The target is a DUF2442 domain-containing protein from Chloroflexota.

Target sequence: MVWIVDAKYVKDYQIWLRFNDNTEKIIDFKQKIFSENRRIFMPLKDMEYFKQVFLNRDSDTIQWPNGADIAPETLYGWQPIPVLQREPAM

Starting minibinder sequence: NLEEERKKKAAGIATGLYNLALILKFRYGNDKEKLPEALKLIKEALPKFMFYSEIATEGDEELHEKYLKMKKEIKKIVKEFKKKIKSQ

Predicted complex (target, then binder):
């Protein structure tokens, strides 16, 4: 069972996620947001609203202030953007 | 055809997980010894509820609004259980 342990807004419609198995992904939400017709997600098309994403510790997933959220297993199944190998050195 | 079956199965699973959360609250919400275990079970059920409700409600705004209400109730139970455990 997967859940999100950390999340950070990156840029544009991209969010970095770390799961409980230490998997890290950057997911580009643009296509999914602009193809979504369910009403609670409509404000996410506004990038300034999208930036307000946070990690909800009760559900252990990302959420937006209006209550919109996405299941961790859904996020885990989405393909990340191509990223370089993680290089933590400055 | 196959999409409709998948959505029906997902709706059944999501509703079952919601009912489980309500049962855990009703039976164990005031059981000091069982409350931490009940919270653990509800916190495991919530992301599964979310996953299956997302499948079940594709293309159905009215159903989606119904499941958003259920999700809000489950989250409220999680907050209530956490608060009770802290006050113990």

The structures described here, and each verdict on whether binding improves, worsens or holds steady, come from computation rather than measurement.

## Step 1: E58T/K79E

What happens with E58T/K79E, which alters a binder loop and helix 3?

The variant is predicted to bind much more weakly than its parent, the starting design. Binder K79 forms a salt bridge with target D58, and glutamate instead puts two negative charges close together. Binder E58 only grazes target R38, and threonine makes no lasting contact. Binder E54 and T57 also lose their hydrogen bonds to R38. Charge repulsion may contribute, but neither mutation can be singled out.

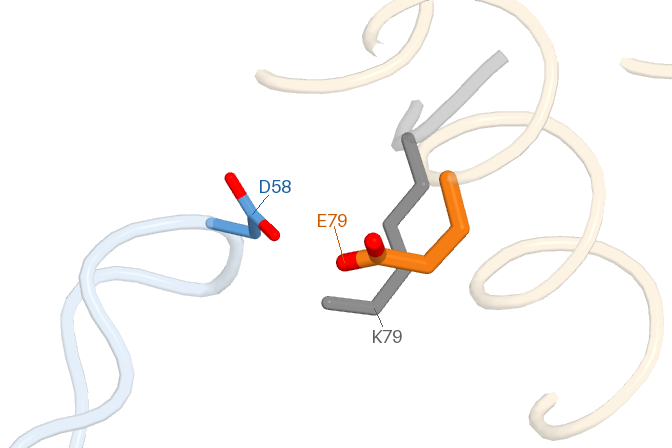
K79E beside target D58, with the old side chain in gray, the new one in orange and the target residue in blue. These views use one predicted model apiece and draw its polar contacts as dashes; the description keeps to bonds found in a majority of the models.

## Step 2: L68A/K71N

How does the binder fare when L68A/K71N shortens two side chains on helix 3?

The calculation disfavors the pair. Binder L68 rests against target I40, a hydrophobic contact that alanine does not maintain. Binder K71 lies against target D69 and forms a salt bridge with it, whereas asparagine offers only a hydrogen bond. Either loss could explain the result.

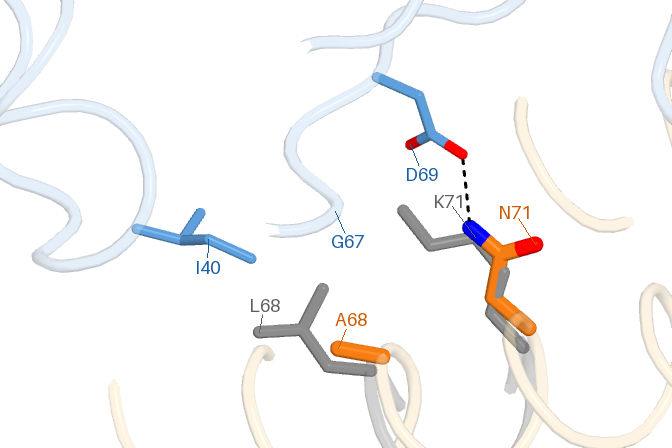
L68A/K71N with target I40, G67 and D69.

## Step 3: E54K/K82A

What about E54K/K82A, a charge reversal on helix 2 and a truncation on helix 3?

Predicted binding is far weaker. In the parent, binder E54 hydrogen-bonds to target T74 and the backbone of target A71, while its own backbone bonds to target R38. Binder K82 forms a salt bridge with target D58 and a hydrogen bond to the backbone of target R57. Neither replacement is chemically suited to the old side chain's role, but the variant cannot be placed reliably on the target, so its contacts are unknown.

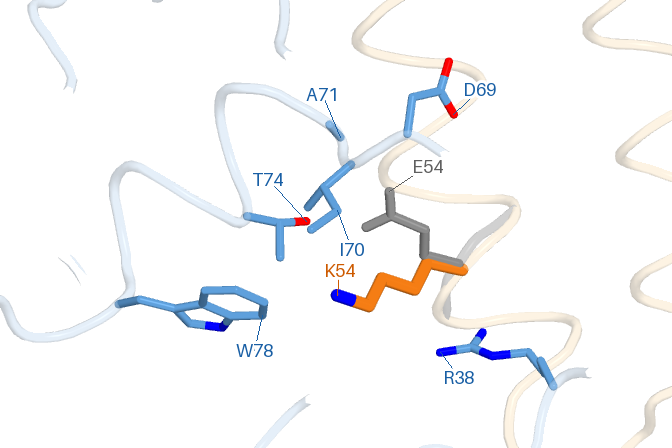
E54K, overlaid on the parent's pose, with target R38, D69, I70, A71, T74 and W78.

## Step 4: E54D/K71Q

Where does E54D/K71Q lead, with a shorter acid on helix 2 and a neutral amide on helix 3?

It is strongly disfavored by the calculation. The binder's new aspartate forms a salt bridge with target R38 but gives up target A71 and T74, plausibly because it is one carbon too short. Binder Q71 hydrogen-bonds to target D69 without the former charge pairing, and binder T57 loses its bond to R38. The penalty cannot be divided between the two mutations.

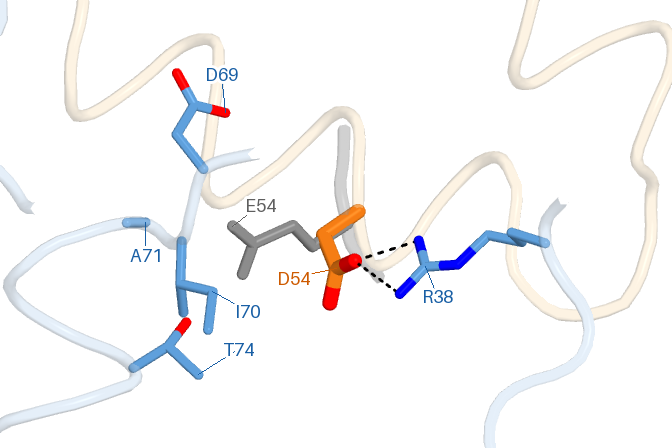
E54D with target R38, D69, I70, A71 and T74.

## Step 5: K79R

Does K79R, one positive residue for another on helix 3, make a difference?

Predicted binding is essentially unchanged, and the parent is kept. Arginine rests against target D58 in place of the lysine's salt bridge, while binder E65 gains a salt bridge with target R39. These changes may offset each other, or the bridge from position 79 may simply be worth little.

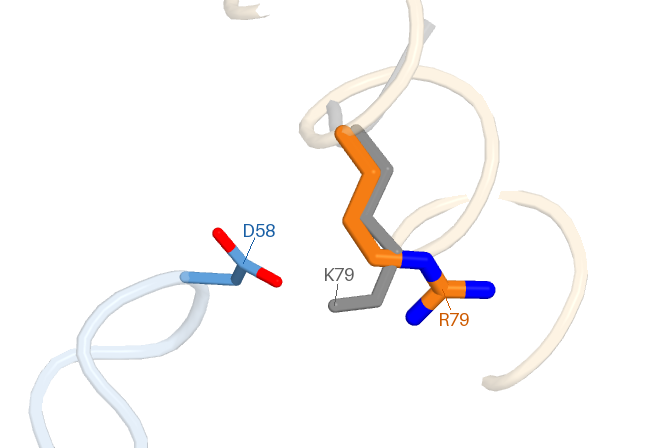
K79R next to target D58.

## Step 6: E54Q

What follows when E54Q removes a charge from helix 2 while preserving the side chain's length?

This design is predicted to bind much more weakly. Binder Q54 keeps the backbone hydrogen bond to target R38, but leaves target A71 and T74 and bonds to the backbone of target D69. Because this mutation comes alone, it shows that the glutamate matters to the prediction. A likely reason is that both carboxylate oxygens accept hydrogen bonds, whereas an amide replaces one with a donor that needs a different partner.

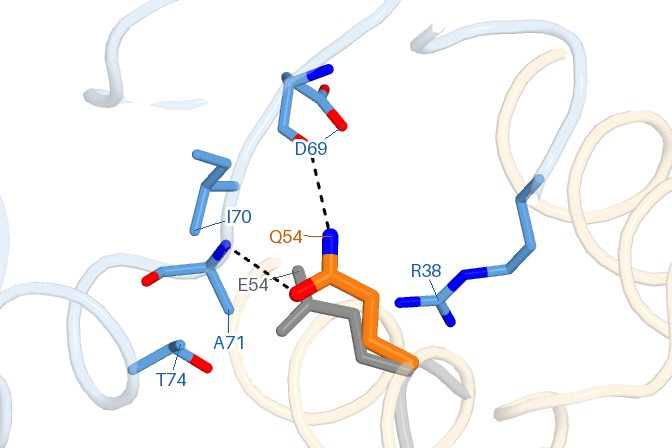
E54Q among target R38, D69, I70, A71 and T74.

## Step 7: K82R

How does K82R, toward the end of helix 3, compare with the parent?

It is predicted to bind more weakly. Like lysine, arginine forms a salt bridge with target D58 and a hydrogen bond to the backbone of target R57. The contacts therefore do not explain the difference.

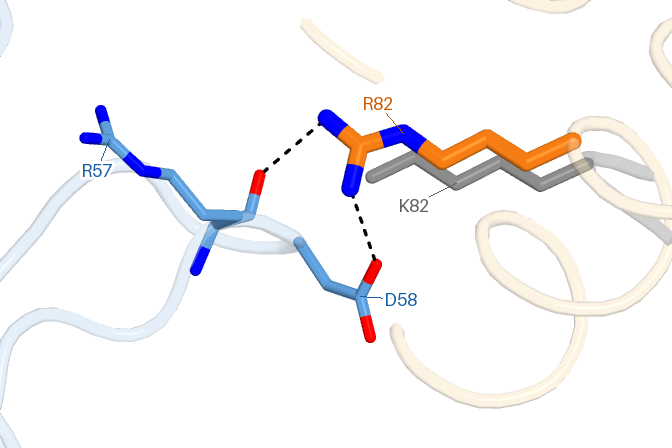
K82R with target R57 and D58.

## Step 8: K82W

And if K82W puts an aromatic residue at the same position?

The calculation disfavors this too. Tryptophan loses the links to target R57 and D58 and settles into no replacement contact. A bulky, neutral ring seems a poor partner for an acid and a backbone carbonyl. Taken with the arginine result, this suggests a preference for lysine that goes beyond charge alone.

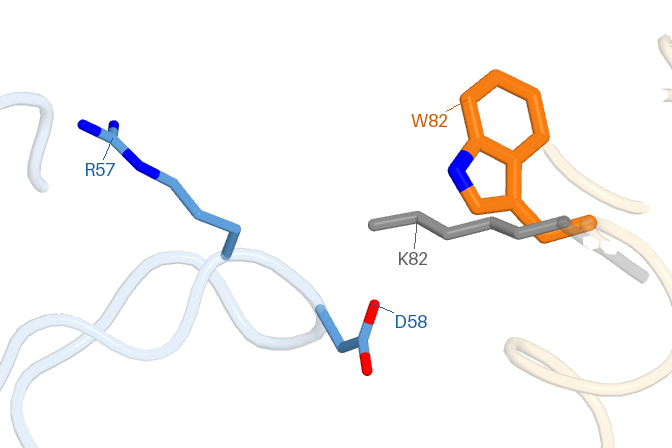
K82W with target R57 and D58.

## Step 9: T57V

What is the effect of T57V, which exchanges a hydroxyl for a methyl group on helix 2?

Predicted binding falls sharply. Binder T57 hydrogen-bonds to target R38, while valine, though similar in shape, merely brushes it. Binder E54 also loses its backbone bond to R38, and binder E61 loses both its hydrogen bond and its packing with target R39. The hydroxyl thus appears to support a wider network along this target loop.

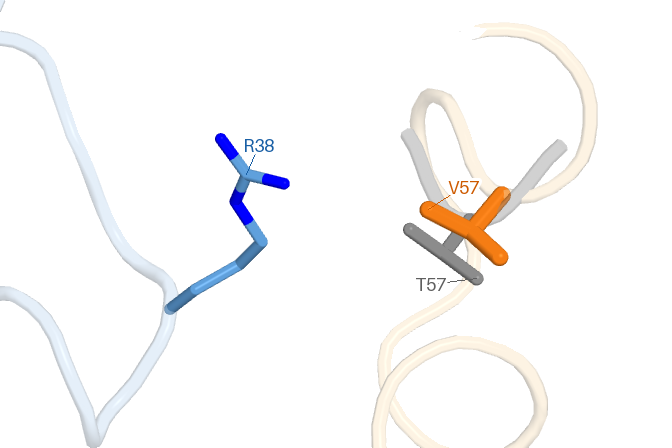
T57V beside target R38.

## Step 10: K43E/K82I

What comes of K43E/K82I, which replaces a lysine on each of helices 2 and 3?

The pair is heavily disfavored by the calculation. In the parent, binder K43 pairs with target D60, and binder K82 with target D58. No dependable model of the new complex emerges. Removing two positive charges and adding a negative one opposite this acidic stretch is a plausible cause, though each mutation's share is unknown.

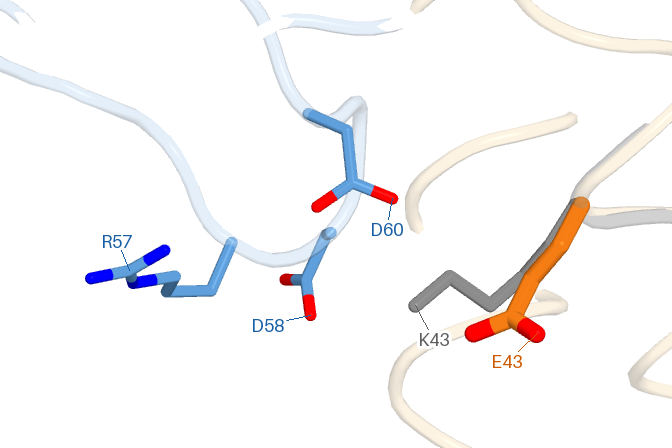
K43E, overlaid on the parent's pose, with target R57, D58 and D60.

## Step 11: E61F

How does the design respond to E61F, near the start of helix 3?

It is expected to bind more weakly. Binder E61 lies against target R39 and hydrogen-bonds to its backbone, whereas phenylalanine settles against target N37 and R38. Binder E54 and T57 both lose their hydrogen bonds to R38. The ring's new packing apparently does not make up for the disturbed polar network.

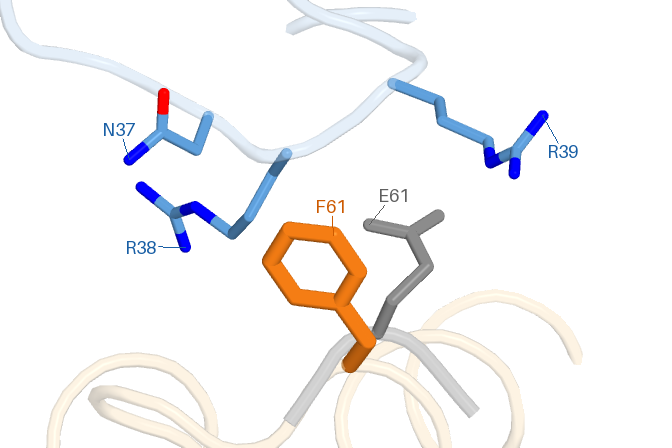
E61F with target N37, R38 and R39.

## Step 12: E44I/K79P

What happens when E44I/K79P places isoleucine on helix 2 and proline on helix 3?

The variant is predicted to bind more tightly, and it becomes the new parent. Binder I44 touches target M1, as the glutamate does, and a hydrophobic side chain may suit methionine better. Binder P79 gives up the salt bridge with target D58 and hardly reaches that residue. Proline often strains a helix, yet it is tolerated in this pair. Since the mutations arrive together, neither can claim the gain alone.

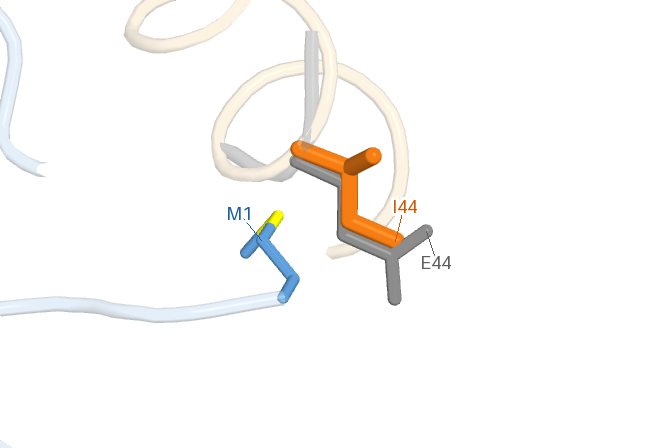
E44I beside target M1.

## Step 13: P47K

With E44I/K79P in place, what does P47K do on helix 2?

The calculation favors it, and it is carried forward. In the parent, binder P47 touches target P72. Lysine keeps that contact, extends along target M1, W3 and S59, and forms a salt bridge with target D60. Binder K43 also gains a hydrogen bond to the backbone of target R57. Lysine probably helps in two ways, with its carbon chain supplying packing and its charged tip meeting the acid. Removing a proline may also steady the helix.

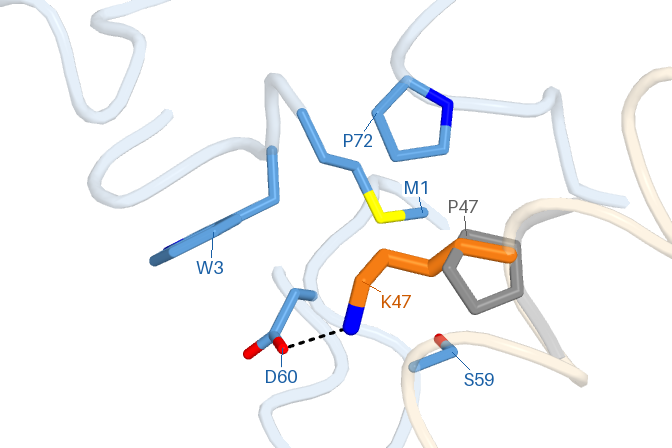
P47K with target M1, W3, S59, D60 and P72.

## Step 14: M50H/V78R

How does M50H/V78R fare, making a hydrophobic position on each of helices 2 and 3 more polar?

It is predicted to bind far more weakly than the parent. Binder M50 nestles among target T61, D69, I70 and A71. Histidine adds a hydrogen bond to D69 but loses T61. Binder R78 trades valine's packing against target D58 for a salt bridge. Along helix 2, binder K43, L46 and K47 lose contacts with target R57, S59 and W3, respectively. The new polar bonds may come at the cost of the overall fit, though either mutation could be responsible.

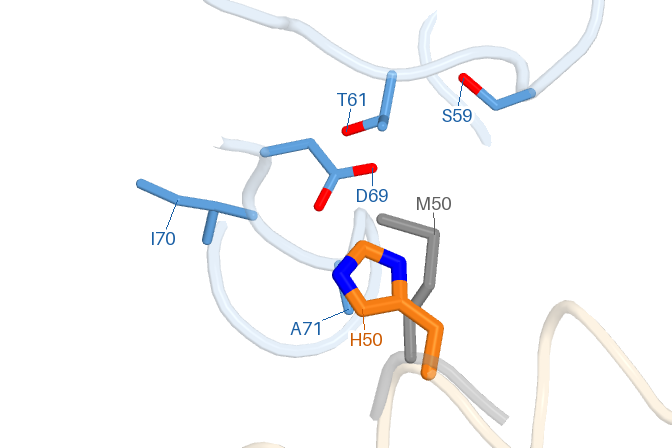
M50H with target S59, T61, D69, I70 and A71.

## Step 15: E65G

What if E65G removes a side chain from helix 3 altogether?

The calculation finds little to choose between the two designs, so the parent stays. Binder E65 forms a salt bridge with target R39 in this parent, and glycine has no stable contact. Binder E61 also loses its own bridge to R39 and its packing against target R38. These particular interactions seem to add little, as is often true of salt bridges exposed to water.

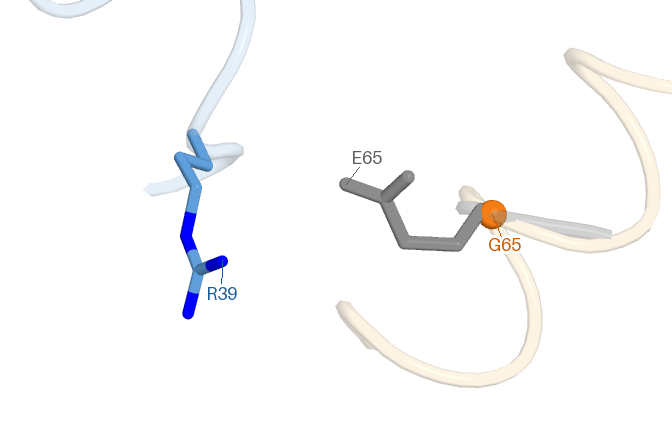
E65G near target R39.

## Step 16: P79Y

What does P79Y, a tyrosine in place of the helix 3 proline, change?

Predicted binding holds about level, and the mutation is not adopted. Both residues only skim target D58. Elsewhere, binder H64 gains contact with target I40, while binder E61 loses its packing against target R38. The result suggests that proline has no special role at position 79.

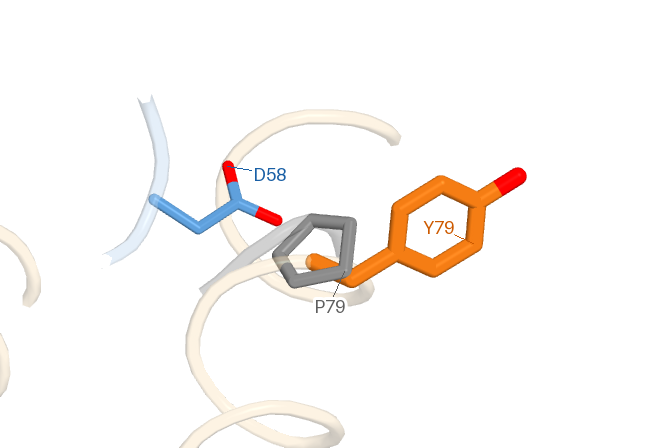
P79Y near target D58.

## The resulting design

The best design carries E44I/P47K/K79P. It is predicted to bind much more tightly than the starting design, and its interface is modelled with confidence.

Final sequence: NLEEERKKKAAGIATGLYNLALILKFRYGNDKEKLPEALKLIKIALKKFMFYSEIATEGDEELHEKYLKMKKEIKKIVPEFKKKIKSQ

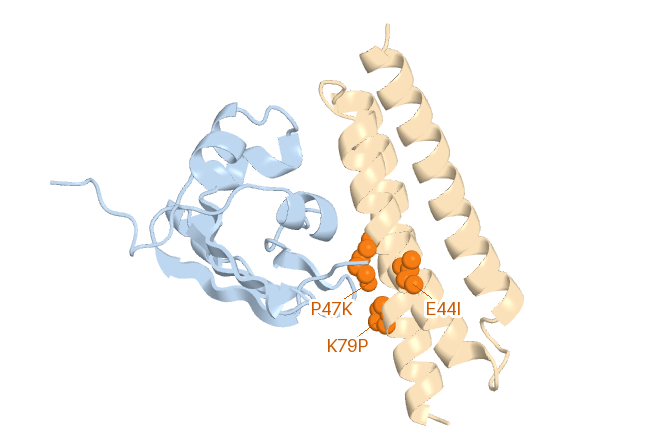
The whole final complex, with the target in pale blue, the binder in pale orange and the side chains of E44I/P47K/K79P as orange spheres.

## What does this target want from a binder?

The predictions favor a precise polar arrangement on helix 2, with glutamate at binder position 54 reaching target A71 and T74, and threonine at 57 bonding to target R38. Even a replacement of similar shape at either position carries a large computed penalty. Nearby, glutamate is preferred to phenylalanine at 61.

They also favor positive side chains facing the target's acids: binder K43 and K47 at target D60, K82 at target D58, and K71 and K75 at target D69. Single mutations support lysine at 47 and 82, and even arginine falls short at 82. The evidence for 43 and 71 comes only from paired mutations, and 75 is untested.

The favored design keeps hydrophobic packing alongside these charges, with binder I44 on target M1, M50 against target T61 and D69 to A71, and L68 on target I40. These preferences also rest on paired mutations. Binder positions 65 and 79 look more permissive, although an acid at 79 risks repelling target D58.

By these predictions, the changes to avoid are those that disturb binder E54 or T57, replace K82, or set negative charge opposite target D58 and D60.